# Sequence changes in a minibinder against YbaQ

The target is the bacterial putative HTH-type transcriptional regulator YbaQ.

Target sequence: MRDPIHPGEILADELSFIGFSANQLAKALHVPANRVSQIVGGRRGVTADTALRLGRFFGAGPELWLNLQKAYELDMARRDAGDLESIVAYDKSA

Starting binder sequence: MTREEMKEALDELEREVAEGRVDPESWPAEDAEAILEQLRAAVNGDGFLPGMVRRFLRELKAALR

Predicted structure:
């Protein structure tokens, strides 16, 4: 099982590549500066609104960013879940 | 990384996944395929995501058998 990857790590990678600060990206996205810095720092998730803006700026659709957020949330939830195996799957074949 | 280099990196990743060389315990094939499909779509459009491509190149190569 891979380590969970917060979407903010991916965003930080892109910012590093293009030489943008979190504040510069926030200005480009027309959002408050702390939204981007908190995402990059792993303290805030990517919402649909942010995903739309990121998709426009980087030239991809919002789904890429939302799917990264979804994968992170599932990875974290699996690490926190204590008793998933005790849930008996529905078996309609019997 | 140029747009052409992104495309070449994606070609390599897609080949590794298609040939079953990524360890499914580290990366289930459906998860890897979903990520690559969306990255390919973005790169085929106007998207420029070299950080993400380089990141997943590293992650998937680390998961090769």
């Amino acid at each position: 099982m891979r380590d969970p990857i917060h979407p903010g790590e991916i965003l930080a990678d892109e910012l590093s590549f293009i030489g943008f600060s979190a504040n510069q990206l926030a200005k480009a996205l027309h959002v408050p500066a702390n939204r981007v810095s908190q995402i990059v720092g792993g303290r805030r998730g990517v919402t649909a609104d942010t995903a739309l803006r990121l998709g426009r700026f980087f030239g991809a659709g919002p789904e890429l960013w939302l799917n990264l957020q979804k994968a992170y949330e599932l990875d974290m939830a699996r690490r926190d879940a204590g008793d998933l195996e005790s849930i008996v799957a529905y078996d309609k074949s019997a | 990384m140029t747009r052409e280099e992104m495309k070449e990196a994606l070609d390599e990743l897609e080949r590794e996944v298609a040939e079953g060389r990524v360890d499914p315990e580290s990366w289930p094939a459906e998860d890897a395929e979903a990520i690559l499909e969306q990255l390919r779509a973005a790169v085929n459009g106007d998207g420029f995501l070299p950080g993400m491509v380089r990141r997943f190149l590293r992650e998937l190569k680390a998961a090769l058998r």

All structures and effects of mutations described here come from computational prediction, and none has been measured.

## 1. P50L

P50L is predicted to impair binding severely. In the starting design, P50 sits at the beginning of the binder's third helix and rests against target F17. With leucine there, the binder can no longer be placed reliably on the target. Both side chains are nonpolar, so the likely difference is shape: proline is compact and restrains the backbone just where a loop turns into the helix. The starting design remains the current lead.

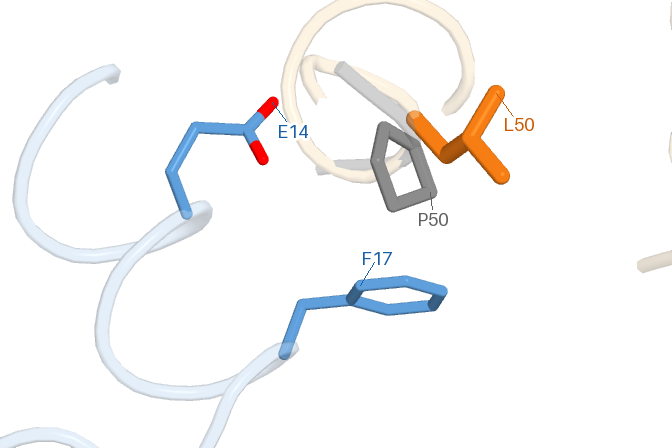
Binder mutation P50L beside target E14 and F17, with the old side chain in gray, the new one in orange and target residues in blue. These views use one predicted model apiece and draw its polar contacts as dashes; some don't hold up in repeat predictions, and the text doesn't count them.

## 2. M52Y

With M52Y, computed binding goes up. Near the start of binder helix 3, M52 lies in a hydrophobic patch formed by target I10, L64, W65 and L68, while its backbone hydrogen-bonds to target E14. Tyrosine gives up W65 and keeps the rest.

The surroundings adjust as well. Binder F48 gains target I18, and binder L49 gains target A60 and L64, while binder M1, Q38 and A42 let go of target F17, L64 and A60, respectively. A broad, rigid ring may cover the patch better than a flexible methionine and help seat the preceding loop. This design becomes the current lead.

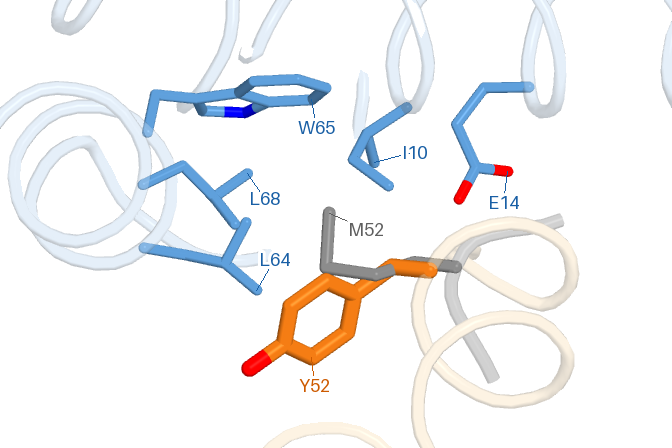
Binder mutation M52Y among target I10, E14, L64, W65 and L68.

## 3. W27D

W27D brings a large predicted loss. W27, in the loop before binder helix 2, lies against target R2, and the aspartate variant has no dependable bound arrangement. An acid next to an arginine sounds attractive, but tryptophan offers a wide aromatic face, well suited to arginine's flat, charged end, and it may also support the binder's own fold. A short carboxylate would do neither job. W27 stays.

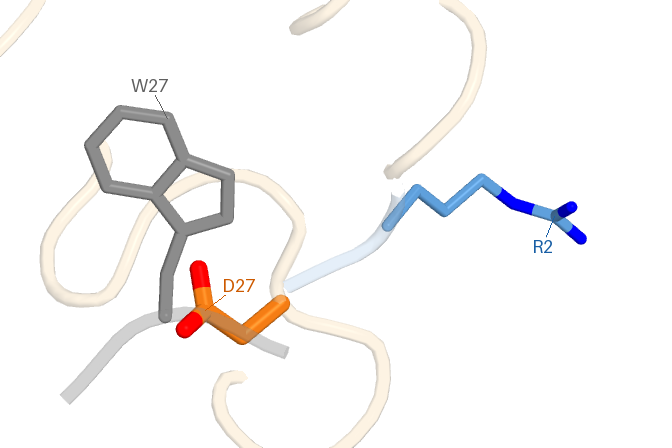
Binder mutation W27D next to target R2.

## 4. Y52R+R54E

The pair Y52R+R54E, both in binder helix 3, is disfavored by the calculation. R52 keeps the contact with target I10 and the backbone hydrogen bond to target E14, but loses the tyrosine's contacts with target L64 and L68. E54 leans on target F17, as R54 does in the current lead.

The binder also shifts on the target. Its L49 picks up target W65 and its R55 packs against target D13, but its F48 leaves target I18. The backbone hydrogen bond from binder E25 to target M1 and the salt bridge from binder D31 to target R2 both break. A charge in the hydrophobic patch is a plausible cause, though this design cannot separate the two mutations. Neither is kept.

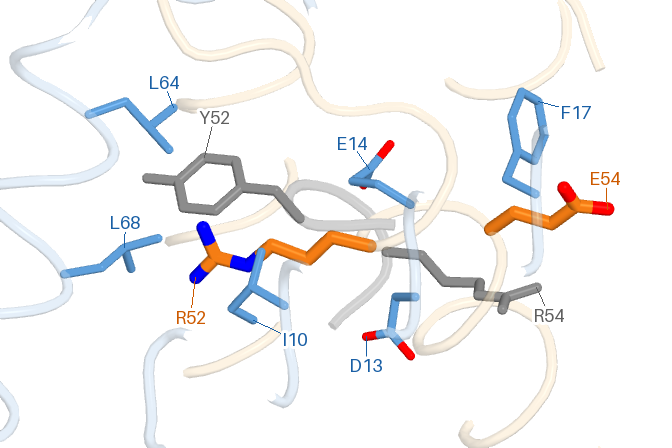
Binder mutations Y52R+R54E with target I10, D13, E14, F17, L64 and L68.

## 5. S26W

S26W is expected to reduce affinity. In the binder loop that carries W27, S26 only grazes target M1 and R2, and tryptophan does no more despite its size. The contacts do not explain the loss, although a bulky ring with nowhere to bury itself could disturb the loop. The current lead is unchanged.

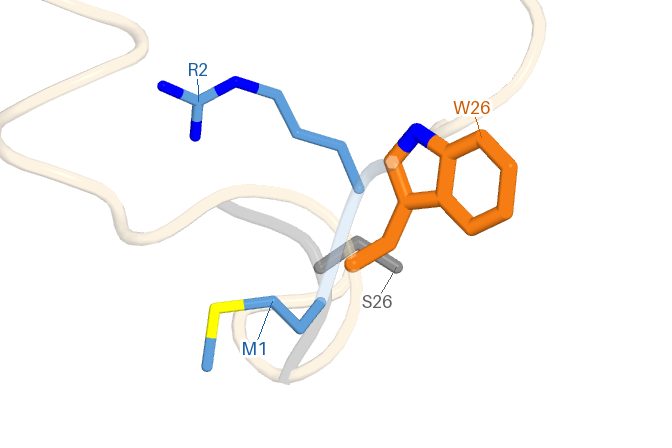
Binder mutation S26W near target M1 and R2.

## 6. Y52L

Computed binding goes down with Y52L. Leucine preserves the packing against target I10 and L64 and the backbone hydrogen bond to target E14, but it does not reach target L68. Nearby, binder Q38 replaces binder L49 against target L64. Hydrophobic character alone therefore seems insufficient at position 52, and the length and flat shape of tyrosine probably matter too. Y52 is retained.

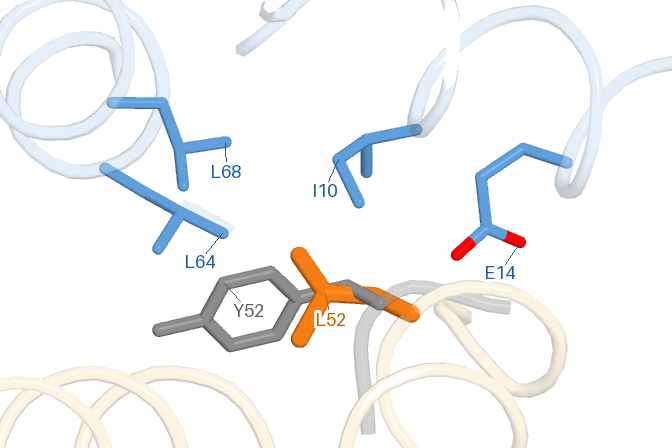
Binder mutation Y52L with target I10, E14, L64 and L68.

## 7. Y52R

On its own, Y52R is strongly disfavored by the calculation. Where tyrosine covers target I10, L64 and L68, arginine yields no trustworthy model of the complex, consistent with the cost of pressing a charge against nonpolar side chains.

Design 4 makes the same mutation on the same lead with a smaller predicted loss, so R54E appears to soften the damage, perhaps by offsetting the added positive charge. That does not tell us how R54E would behave beside tyrosine. The current lead keeps Y52.

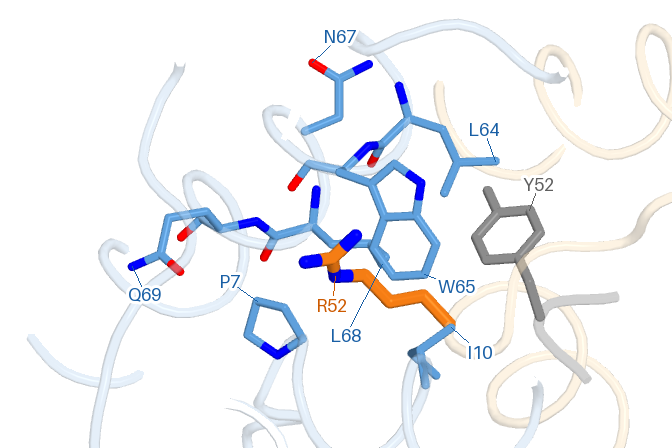
Binder mutation Y52R, laid onto the earlier design's pose, with target I10, L64, W65, L68 and their neighbors.

## 8. F48H

F48H is predicted to weaken binding sharply. F48 belongs to the binder loop leading into helix 3, where it touches target I18 and makes a backbone-to-backbone hydrogen bond with target F58. With histidine, the binder's position becomes uncertain. Histidine could in principle form the same backbone bond, so the loss probably traces to its smaller, more polar ring, a poorer partner for isoleucine. The mutation is dropped.

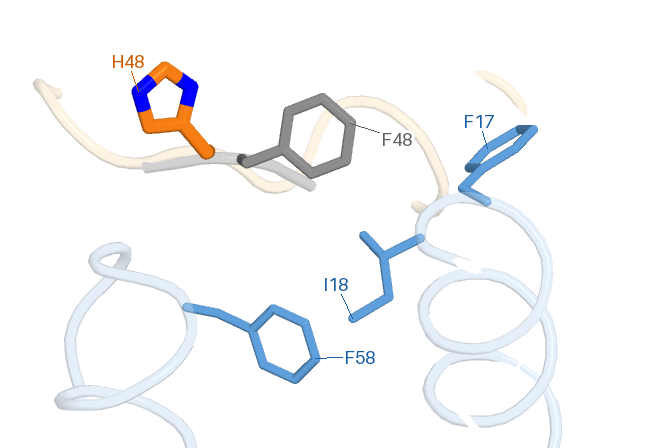
Binder mutation F48H beside target F17, I18 and F58.

## 9. P50W

With P50W, computed binding falls steeply. Proline's contact with target F17 gives way to a complex too uncertain to interpret, so there is no evidence that the two aromatic rings would stack. As with leucine, a larger side chain may crowd the start of binder helix 3 while also removing proline's backbone restraint. P50 stays in place.

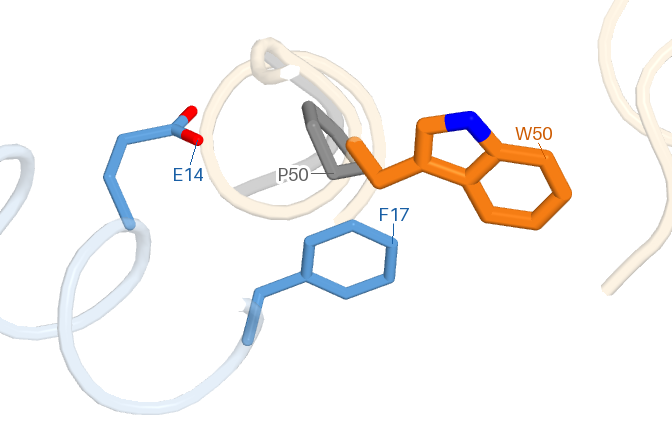
Binder mutation P50W beside target E14 and F17.

## 10. F56L

F56L is expected to reduce affinity greatly. One turn along binder helix 3 from Y52, F56 spans target I5, I10 and L68, continuing the same hydrophobic surface. The leucine variant finds no well-defined placement. Leucine is disfavored at both 52 and 56, which suggests that this stretch of the target needs the reach and area of aromatic rings. The current lead keeps F56.

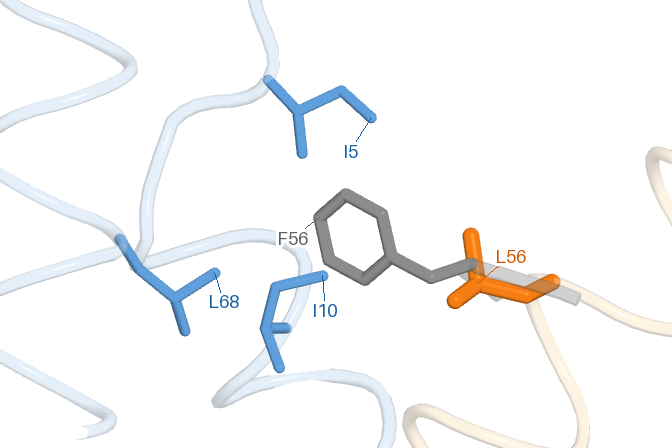
Binder mutation F56L with target I5, I10 and L68.

## 11. A42I

A42I produces a large predicted loss. In the current lead, A42 on binder helix 2 only brushes target L64, and with isoleucine no convincing complex emerges. The slight original contact does not account for so large an effect. A bulky, beta-branched residue may crowd the interface or unsettle the binder's helix. It is not carried forward.

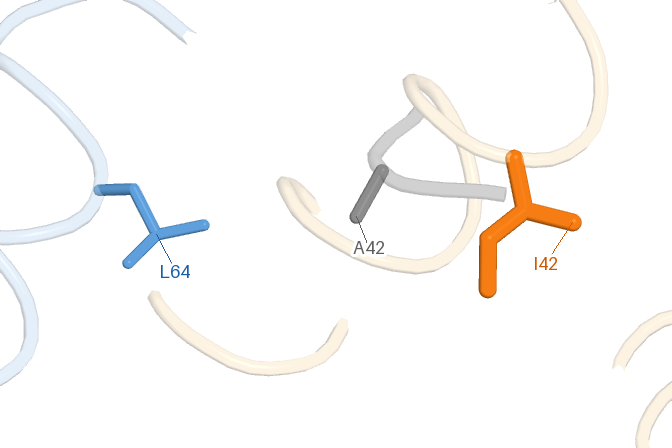
Binder mutation A42I, superimposed on the earlier design's pose, near target L64.

## 12. L49I

The calculation heavily disfavors L49I. From the loop before binder helix 3, L49 nestles among target E14, F58, A60 and L64, whereas the isoleucine variant cannot be positioned with any assurance. The two residues have the same size and similar hydrophobicity, but isoleucine branches closer to the backbone. The likely lesson is that this site, or the loop conformation needed to reach it, is selective for shape. L49 is kept.

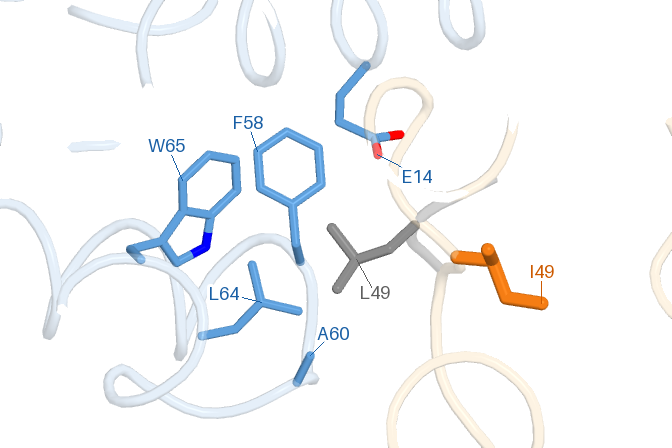
Binder mutation L49I, overlaid on the earlier design's pose, among target E14, F58, A60, L64 and W65.

## 13. D31A+D46N

D31A+D46N is predicted to impair binding. D31, on binder helix 2, forms a salt bridge with target R2, which alanine reduces to a glancing contact. At binder loop position 46, aspartate and asparagine alike hardly meet target G59. Binder F48 also gains a contact with target F17. The missing salt bridge is the most visible explanation, but the mutations come together, and each removes a negative charge. Neither enters the current lead.

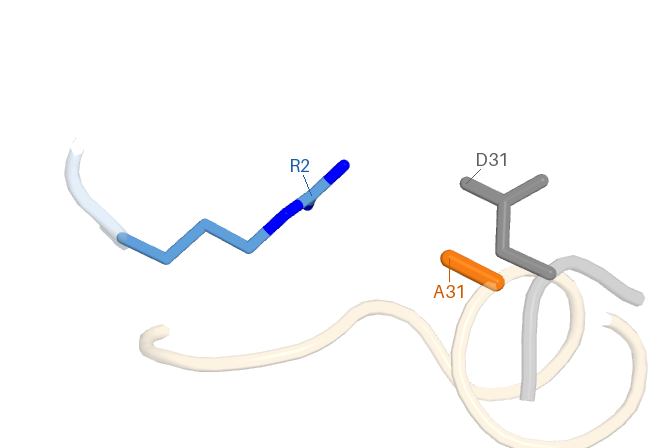
Binder mutation D31A next to target R2.

## 14. D31E

D31E is expected to enhance affinity. Glutamate maintains the salt bridge with target R2, and the backbone of binder S26 now hydrogen-bonds to that same arginine. The charge is unchanged, so the extra methylene presumably lets R2 settle where both the acid and the loop backbone can hold it. This design, carrying M52Y+D31E, becomes the current lead.

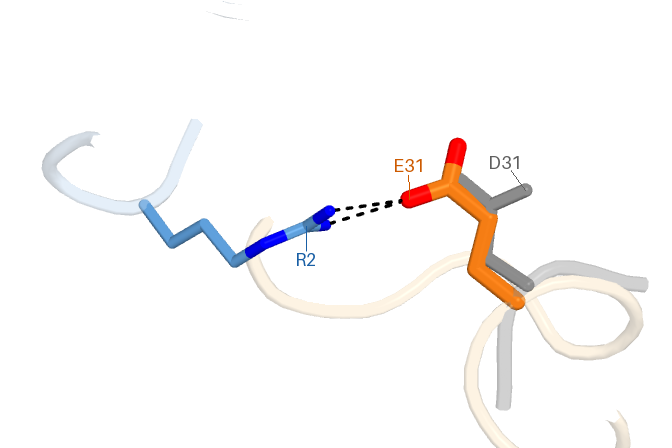
Binder mutation D31E next to target R2.

## 15. S26E

S26E gives a predicted loss. The hydrogen bond from this binder loop position to target R2 uses the backbone, and it persists with glutamate. The new carboxylate adds no salt bridge, despite the arginine nearby. With the contacts unchanged, the model offers no clear reason for the decline. The current lead stays as it is.

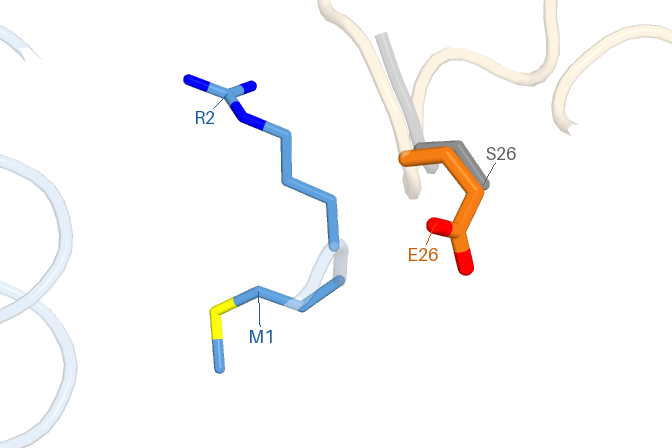
Binder mutation S26E near target M1 and R2.

## 16. G47L

G47L lowers computed binding. G47, in the binder loop just ahead of F48 and L49, skims target F58, G59 and A60, while leucine packs against G59 and A60. Added contact thus fails to bring a predicted gain. Glycine allows backbone angles that other residues find costly, and the loop may need that freedom to present its neighbors. G47 is retained.

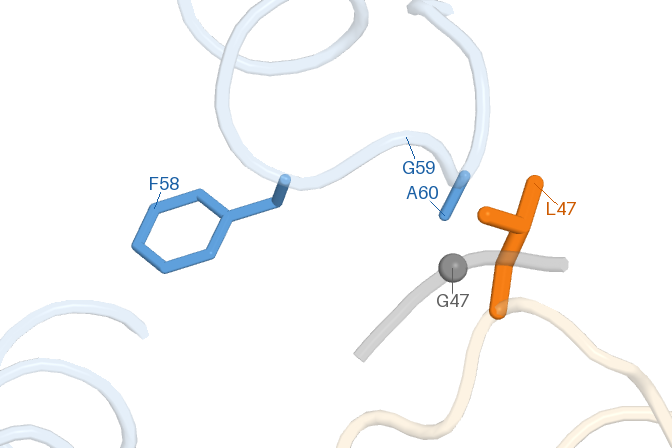
Binder mutation G47L with target F58, G59 and A60.

## 17. P50F

For P50F, the predicted loss is large. Phenylalanine still meets target F17, as proline does, but the adjacent binder L49 loses its hold on target E14 and F58. This suggests how leucine and tryptophan might also do harm at position 50: replacing the small, rigid ring with something bulkier can dislodge the loop next door. The current lead keeps its proline.

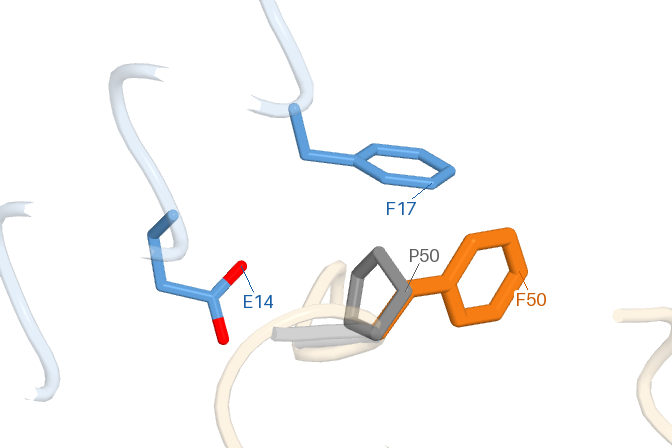
Binder mutation P50F beside target E14 and F17.

## 18. S26E+A42S

S26E+A42S is predicted to improve binding. Binder E26 keeps the backbone hydrogen bond that serine makes to target R2, and position 42 on binder helix 2 has no persistent target contact as either alanine or serine.

Because S26E alone is disfavored on the same lead, adding A42S is what reverses the outcome. A42S is never tested alone, however, so it may help independently or only alongside E26. The contacts do not explain the gain, which might reflect a subtle adjustment within the binder. Both mutations are carried forward.

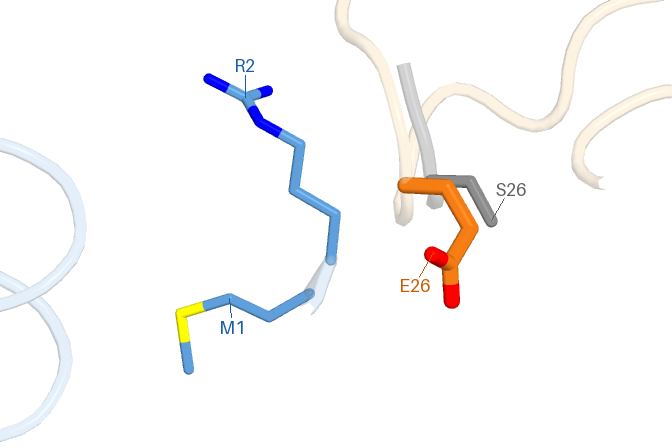
Binder mutation S26E with target M1 and R2.

## The final design and what the target wants

Design 18 is the best overall. It carries S26E+D31E+A42S+M52Y, its interface is modelled with confidence, and its predicted binding is far better than that of the starting design.

Final binder sequence: MTREEMKEALDELEREVAEGRVDPEEWPAEEAEAILEQLRASVNGDGFLPGYVRRFLRELKAALR

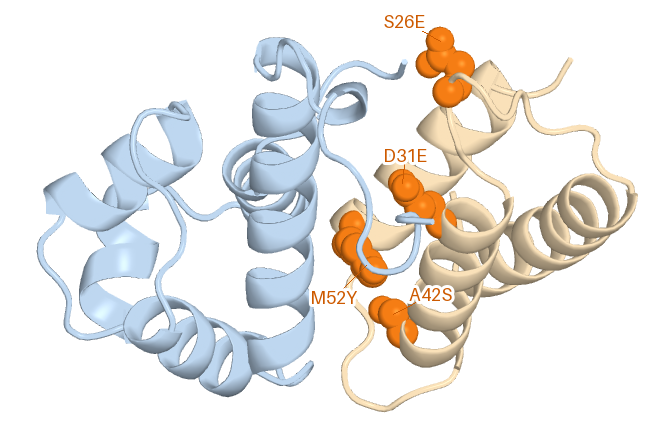
The whole final complex, with the target in pale blue, the binder in pale orange and the side chains that differ from the start as orange spheres.

The predictions favor aromatic residues on binder helix 3 facing the target's hydrophobic surface of I5, I10, L64 and L68. Tyrosine at 52 is preferred to methionine, leucine and especially arginine, and phenylalanine at 56 is strongly preferred to leucine. Polar contacts border this patch: the backbones of binder G51 and Y52 hydrogen-bond to target E14, and binder R55, which is never varied, forms salt bridges with target E9 and D13.

At the entrance to that helix, the calculation favors precise shape. It prefers glycine at binder position 47, phenylalanine over histidine at 48, leucine over isoleucine at 49, and proline at 50 against target F17. At the target's N terminus, R2 is best served by tryptophan at binder position 27 and an acid at 31, with glutamate favored over aspartate, while the backbones of binder residues 25 and 26 engage target M1 and R2.

The changes to avoid, according to these predictions, are a positive charge in the hydrophobic patch, smaller or more polar replacements for the contacting aromatics, and large hydrophobic side chains at binder positions 26, 42, 47 and 50.